A minibinder at the β-sheet edges of a DUF72 protein

A tyrosine on a β-strand marked the site on the target, a DUF72 domain-containing protein from a Verrucomicrobiae bacterium. The starting 63-residue minibinder gathered side chains around this ring, paired two of its strands with target strands and laid a helix against the adjoining surface.

Target sequence: MSRGWRYAVEIRNRNWLHPEYFAMLRQHGVAHVYNHWTRMPPITEQLELLPARECPFIVGRWLLSPGRSLEWAREQFEPFHQLREIDPAAREAMTELIRGAIEEEPRRPAYLYVGNELEGNALHTIADILESVALA

Starting binder: MTIIFVPENPDDESGEIEIPDDDDYDDENLSKLRKKLLKIIEKLEKDDPKPEGEFDDSIFRIN

The predicted pose of the binder on its target:
């Protein structure tokens, strides 16, 4: 039916995590972005408030470990050539969303975005996660 | 707040438009942001063009 673009919204203020907002997204076929960001609650809490199966498709974004600033991460992790610090909670959430997308019916596409500021090198994070999911 | 545009065609690239968040201190502004969000979504759906911003994150897709 539709050709073009599908839409997802990433909020960065926990006060938006409210049933009225989620209903608005569902009414318009818009996905909530499950984000790992210093000012947002853990993705596990976001999933409790809005289960992934209630989204028209799955979007996750891992930007920054809670409690850190972008400035700090850049100072510590530049030039982003290697993994510096692992964030186990972020990786657990990635695995959960991937497993939900693969195992639940109807199958839905999942789009997973990883920033270099999370662990030092987004491509290595992605490679580790894909390997882990394939072995399980 | 960010609107992420995900292409239905896997050969196309994702995009984003950043909408400045209000500070956490004003619930009335969140209500206004909700109205603005609905208008933006309706406008973008109607326009159907490429997203305004570009991603600097790495992406992978599972379907």
């Amino acid at each position: 039916m539709s050709r073009g673009w599908r839409y997802a919204v990433e909020i960065r203020n926990r006060n938006w995590l409210h049933p009225e907002y989620f209903a608005m997204l569902r009414q318009h076929g818009v996905a909530h972005v499950y984000n790992h960001w210093t000012r947002m609650p853990p993705i596990t809490e976001q999933l409790e408030l809005l289960p992934a199966r209630e989204c028209p498709f799955i979007v996750g974004r891992w930007l920054l470990s809670p409690g850190r600033s972008l400035e700090w991460a850049r100072e510590q992790f530049e030039p982003f050539h290697q993994l510096r610090e692992i964030d186990p909670a972020a990786r657990e959430a990635m695995t959960e969303l991937i497993r939900g997308a693969i195992e639940e019916e109807p199958r839905r596409p999942a789009y997973l975005y990883v920033g270099n500021e999370l662990e030092g090198n987004a491509l290595h994070t992605i490679a580790d996660i894909l390997e882990s999911v394939a072995l399980a | 707040m960010t609107i992420i545009f995900v292409p239905e065609n896997p050969d196309d690239e994702s995009g984003e438009i950043e909408i400045p968040d209000d500070d956490d201190y004003d619930d009335e502004n969140l209500s206004k942001l909700r109205k603005k969000l609905l208008k933006i979504i309706e406008k973008l759906e109607k326009d159907d063009p490429k997203p305004e911003g570009e991603f600097d994150d790495s992406i992978f897709r599972i379907n």

All structures and binding outcomes were computational estimates, and none was measured. Each design mutated the reference, meaning the best binder so far, and was compared with it. Mutations were carried forward only when a design became the new reference.

The first design, D27Y with P51E, ranked lower than the starting binder. No reliable pose emerged. The binder's Asp27 had made no steady contact, whereas its Pro51 had rested against the target's Trp5. Replacing that ring with a flexible, charged side chain may have been costly, although the mutations were not tested apart.

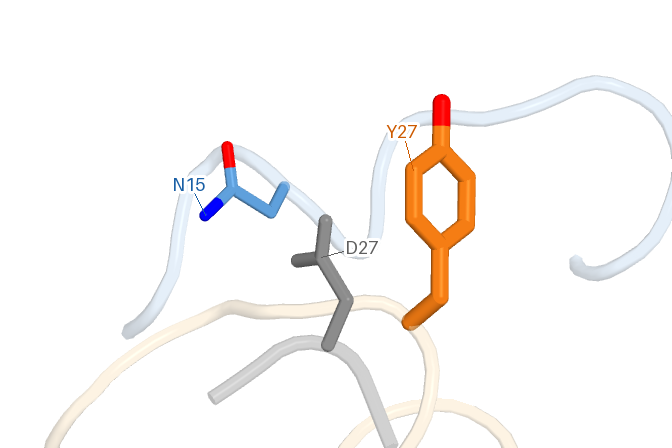
D27Y overlaid on the earlier pose near target Asn15, with the old side chain gray, the new one orange and target residues blue. The close-ups each come from a single predicted structure, whose polar contacts are dashed; a bond that most other predictions lack is treated as absent in the text.

Y25F with F60I was predicted to bind far better and became the reference. In a binder loop, Tyr25 had lacked a steady partner, but Phe25 settled against the target's Asn15, Trp16, His18 and Tyr21, perhaps because a ring without a hydroxyl is easier to bury. The binder's nearby Asn29 and Leu30 also gained contacts. In its third strand, Ile60 retained the backbone hydrogen bond to target Leu112 while giving up Ile98 and Leu130.

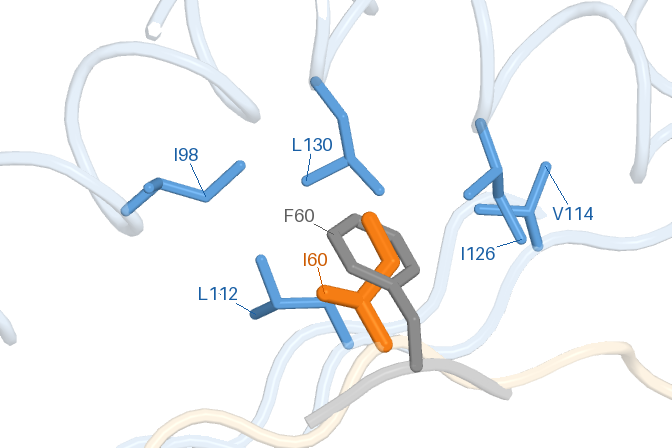
F60I with target Ile98, Leu112, Val114, Ile126 and Leu130.

E45D and I59V left the ranking about level, and the reference stood. Both shortened a side chain without changing its character. The binder's Asp45 still hydrogen-bonded to target Tyr7, and Val59, like the isoleucine, lay against target Tyr111 and Tyr113.

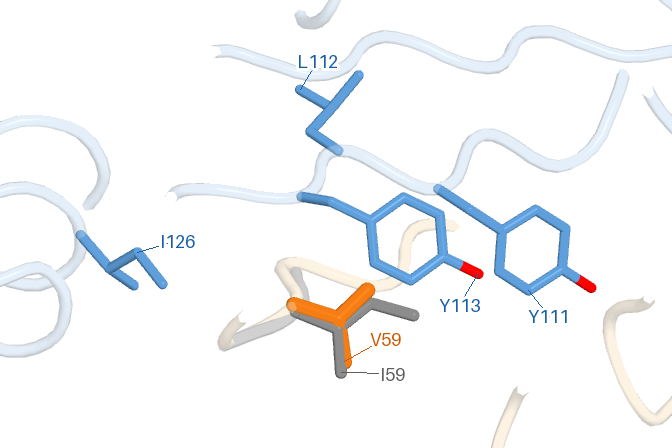
I59V with target Tyr111, Leu112, Tyr113 and Ile126.

L37K with I62R was expected to hurt greatly. The binder could not be placed with confidence. Its helical Leu37 had touched the target's Val9, Met24 and Val30, and its Ile62 had touched Ile98 and Ala110. Both mutations thus put charge at nonpolar patches, where shedding water would probably be expensive.

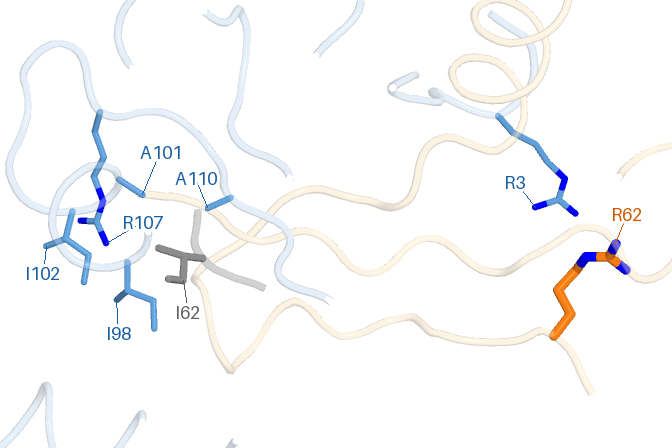
I62R overlaid on the earlier pose near target Ile98, Ile102, Arg107 and Ala110.

P7A, I62P and N63E together underperformed by a wide margin in silico. The binder's Ala7 still met target Trp5, but its tail loosened. Pro62, which has no amide hydrogen to donate, lost the backbone bond to target Ala110 and the contact with Ile98, while Glu63 lost the preceding asparagine's backbone bond to target Arg107.

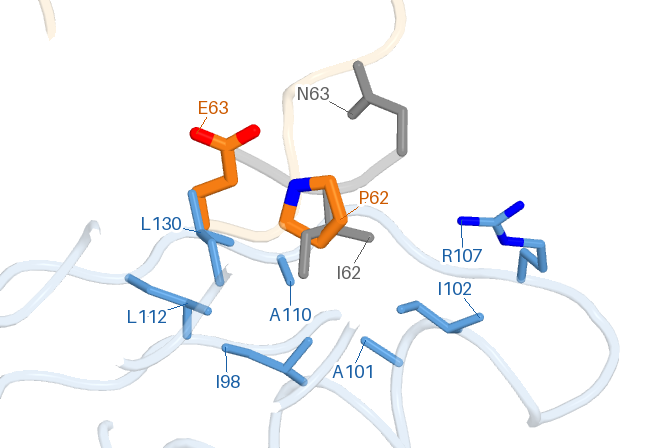
I62P and N63E with target Ile98, Ile102, Arg107 and Ala110.

I4L, F5L and V6I, all in the binder's first strand, were predicted to bind better, and this design became the reference. Backbone pairing was preserved. Leu4 added target Val33 to its partners, and Leu5 met target Trp5 and Tyr7 as phenylalanine had. Where Val6 had leaned only on target Tyr111, Ile6 also reached Arg6, Val59 and Tyr113. Fuller nonpolar packing plausibly explained the combined gain.

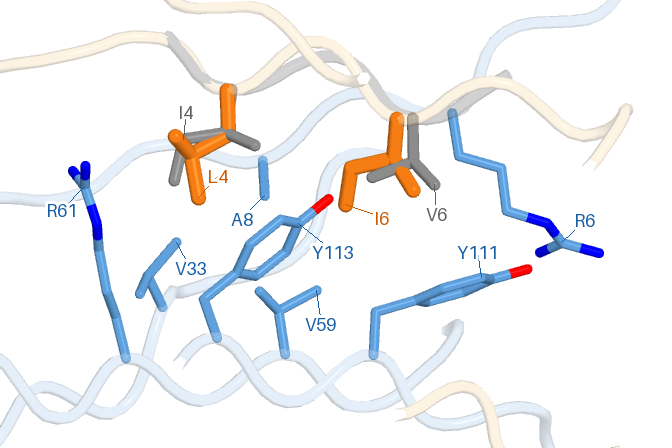
I4L and V6I with target Arg6, Val33, Val59, Arg61, Tyr111 and Tyr113.

The design carrying L5W and N29R ranked lower. The binder's new tryptophan found only the partners leucine already had, target Trp5 and Tyr7. Its Arg29 abandoned target Trp16, and its Phe25 lost Asn15 and Trp16, suggesting a looser hold around the start of the helix.

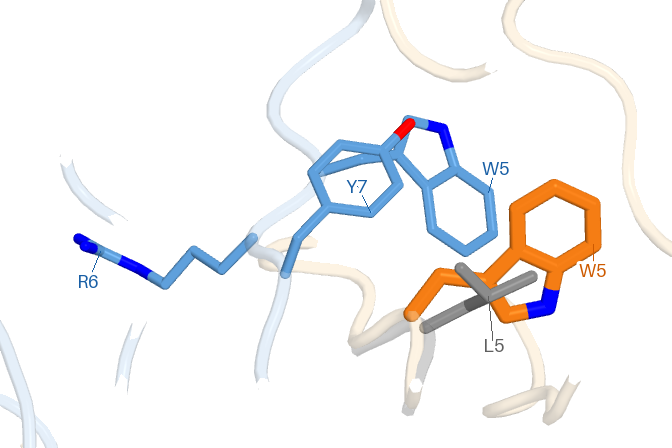
L5W with target Trp5, Arg6 and Tyr7.

M1E, F25I and L44A were predicted to bind much worse. The model gave no dependable pose. On the target, Met1 of the binder had covered Val9, Ile11 and Trp16, Phe25 had adjoined Trp16, and Leu44 had met Tyr7. Three hydrophobic contacts were altered at once, so their costs could not be separated.

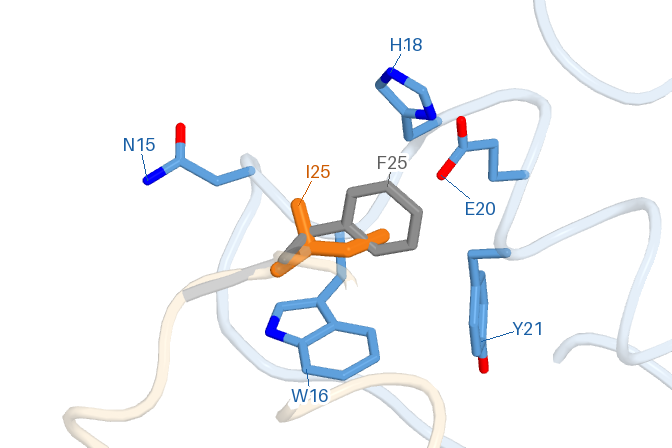
F25I with target Asn15, Trp16, His18, Glu20 and Tyr21.

A steep drop in rank followed F25Y, N29P and R34G. The binder's restored Tyr25 had no steady contact, Pro29 only grazed target Trp16, and Gly34 lost the arginine's hydrogen bond to target His28. Proline and glycine can also unsettle a helix, which might explain why binder Leu30 and Leu33 left target Met24.

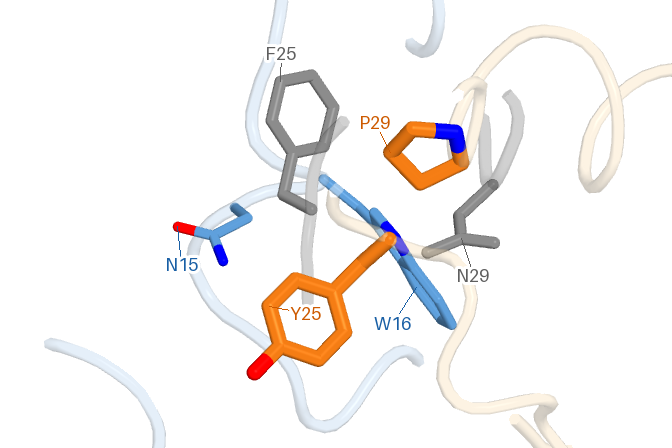
F25Y and N29P near target Asn15 and Trp16, with the old binder overlaid on the new pose.

L4V, F55Q and D57I were expected to hurt severely. No trustworthy complex was obtained. All three original binder residues had converged on the target's Arg61 and Tyr113, with Asp57 forming a salt bridge to the arginine. Removing an acid and an aromatic ring while shortening the leucine probably dismantled this cluster.

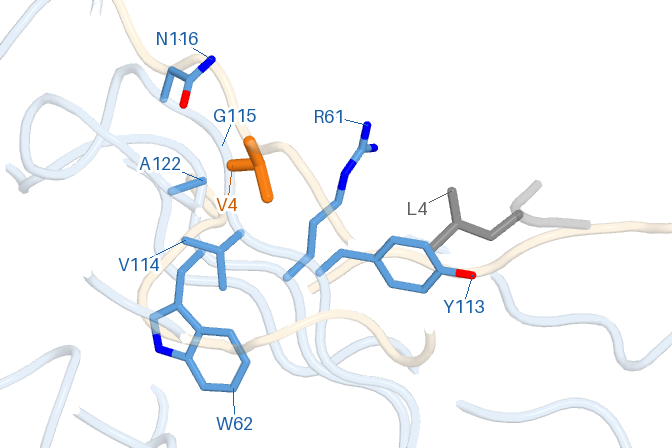
L4V overlaid on the earlier pose near target Arg61, Tyr113 and Val114.

I41V, S58N and N63A underperformed the reference in silico. The binder's Val41 kept target Tyr7, Ala63 remained peripheral, and Asn58 held the backbone bond to target Val114 while newly touching Ala122 and Leu123. A polar amide may suit that patch poorly, and binder Leu4 and Ile60 lost target Tyr113 and Leu112, respectively.

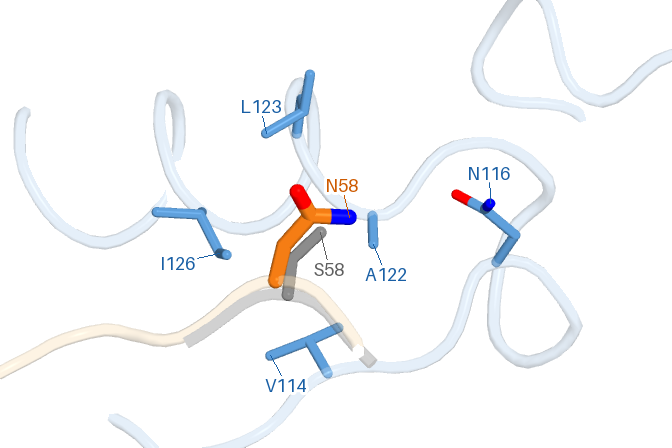
S58N with target Val114, Ala122, Leu123 and Ile126.

S14F, R34Y and S58M ranked far lower. The binder's Phe14 reached target Tyr111 but gave up serine's hydrogen bond to Tyr113, and Tyr34 forfeited the one to target His28. Although binder Met58 gained target Ala122, Leu123 and Ile126, Ile6 lost Val59 and Tyr113. The added bulk may have displaced existing packing.

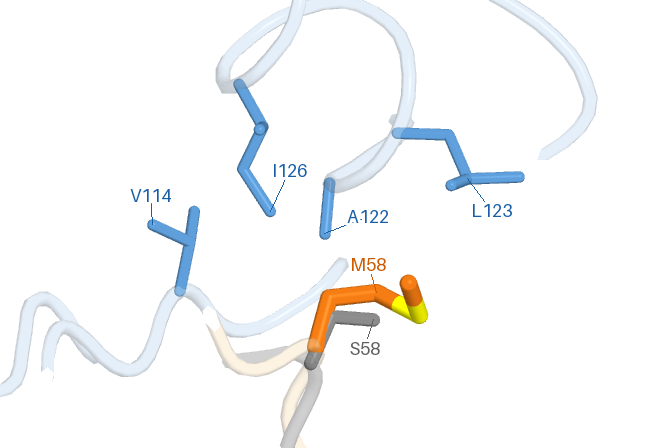
S58M with target Val114, Ala122, Leu123 and Ile126.

With I6K, L37M and I60V, the binder was predicted to bind far worse. Its pose changed, with two strands exchanging partners: Lys6 paired with target Leu112 and Val114, and Val60 with target Arg6 and Ala8. Binder Met37 kept the leucine's partners and added target His28. Lysine may have been unsuited to the largely nonpolar niche that isoleucine had filled.

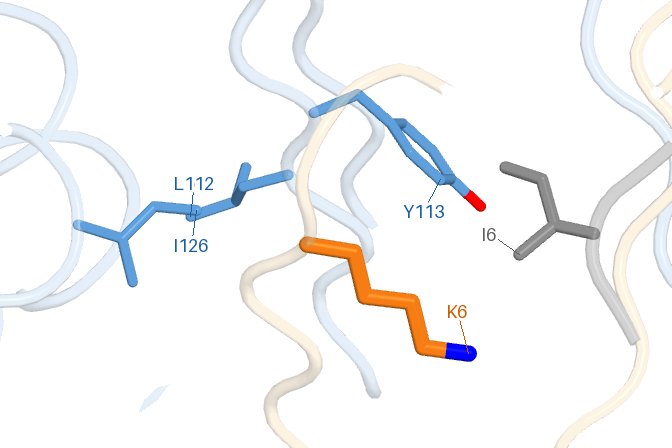
I6K near target Leu112, Tyr113 and Ile126, with the old binder overlaid on the new pose.

I6V, F25A and L30K also fell far in the ranking. The binder's Val6 kept its backbone bond but otherwise touched only target Tyr111, and Ala25 made no steady contact. Its Lys30 exchanged target Glu20, Tyr21 and Met24 for Asn15. A new salt bridge from binder Arg34 to target Glu20 apparently could not offset the lost packing.

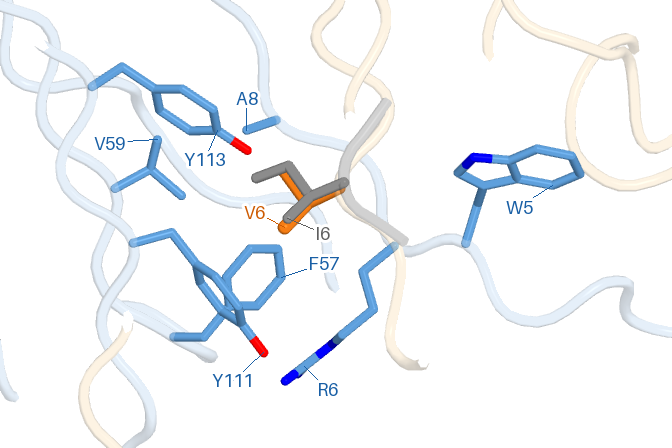
I6V with target Arg6, Val59, Tyr111 and Tyr113.

T2K with E45H was expected to hurt. The binder's Lys2 maintained backbone pairing with target Glu10 but brought positive charge near target Arg12 and Arg61, a likely source of repulsion. Its His45 lost the glutamate's hydrogen bonds to target Ser2 and Tyr7.

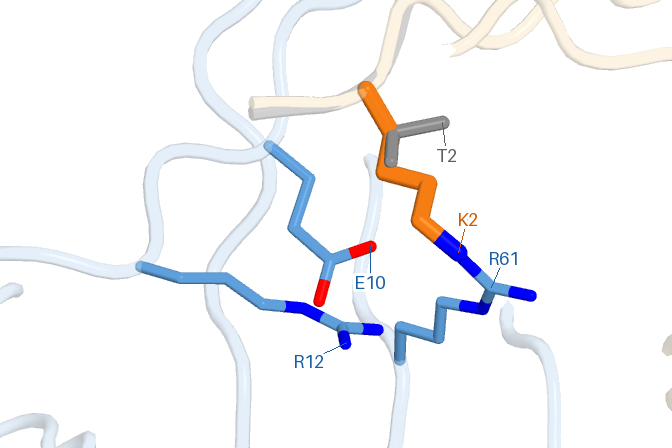
T2K with target Glu10, Arg12 and Arg61.

F25Q, L37M and R61I greatly underperformed in silico. The binder's Met37 traded target Val30 for Leu25, and its Ile61 still met target Tyr111. The clearest loss was at the loop, where polar Gln25 held none of phenylalanine's contacts and binder Asn29 left target Trp16.

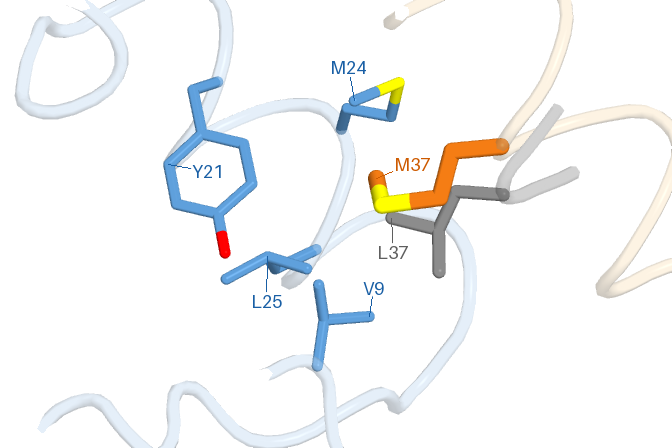
L37M near target Val9, Tyr21, Met24 and Leu25, with the old binder overlaid on the new pose.

L4P, D22T and F25L ranked far below the reference. The pose was left unresolved. Proline probably disrupted the backbone pairing of binder Leu4 with target Ala8, and Leu25 lacked the aromatic face that had met target Trp16. Binder Asp22 had only brushed target Asn13.

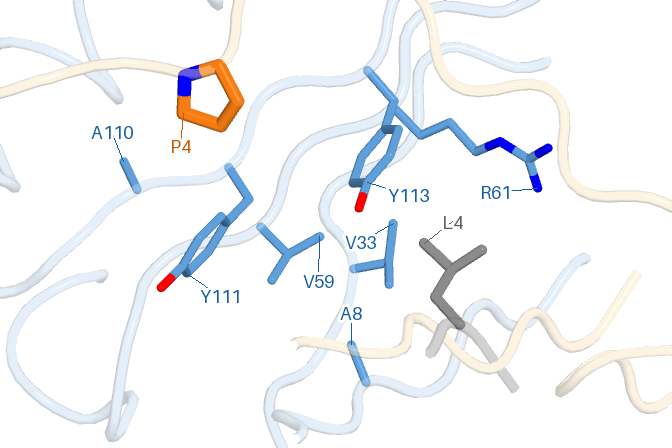
L4P overlaid on the earlier pose near target Ala8, Val33, Arg61 and Tyr113.

F25Y with I60F, restoring two starting residues, was predicted to bind much worse. The binder's Tyr25 again lost its hold on target Asn15, Trp16 and His18, whereas Phe60 regained target Ile98 and Leu130. This pointed toward position 25 as the more influential, although neither mutation was ever tested alone.

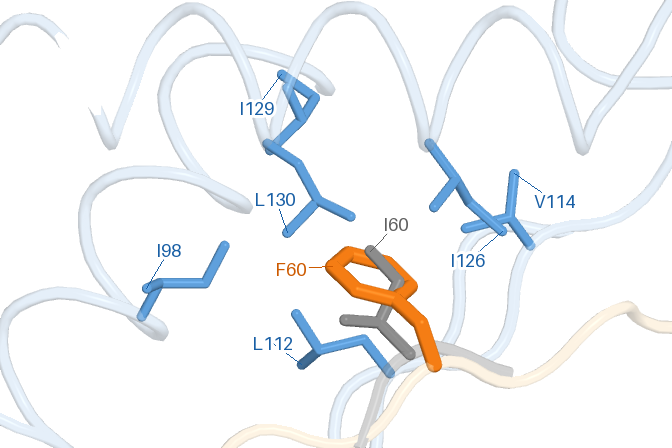
I60F with target Ile98, Leu112, Ile126 and Leu130.

The best design was therefore the sixth, carrying I4L, F5L, V6I, Y25F and F60I. It ranked far higher than the starting binder, and its predicted interface was confident.

Final binder: MTILLIPENPDDESGEIEIPDDDDFDDENLSKLRKKLLKIIEKLEKDDPKPEGEFDDSIIRIN

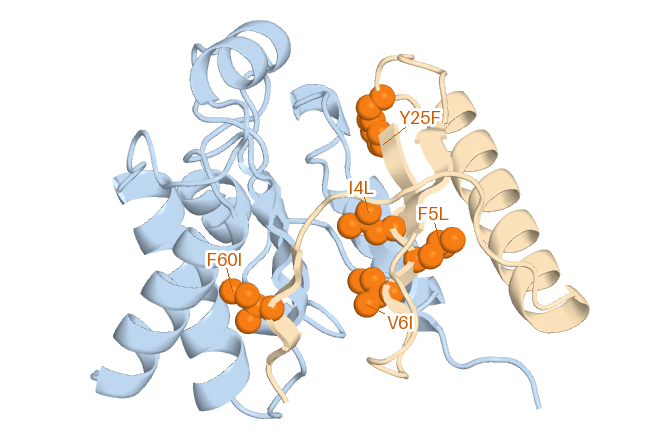
The final complex, with the target pale blue, the binder pale orange and side chains differing from the start as orange spheres.

For this target, the predictions favored backbone pairing along two edges: binder positions 2 to 8 with target Gly4 to Glu10, and positions 58, 60 and 62 with target Val114, Leu112 and Ala110. These strands did best with medium-sized aliphatic side chains, namely leucine at 4 and 5 and isoleucine at 6, 60 and 62. They also favored phenylalanine at binder position 25 beside target Trp16, since every design replacing it ranked far lower, and helical leucines at 30 and 37 against target Met24. The preferred polar contacts linked binder Ser14, Arg34, Glu45 and Asp57 to target Tyr113, His28, Tyr7 and Arg61, respectively. Although mutations always came in groups, the predictions argued against proline in the paired strands, charge at nonpolar patches, positive charge near the target's arginines, and extra bulk gained at the expense of hydrogen bonds.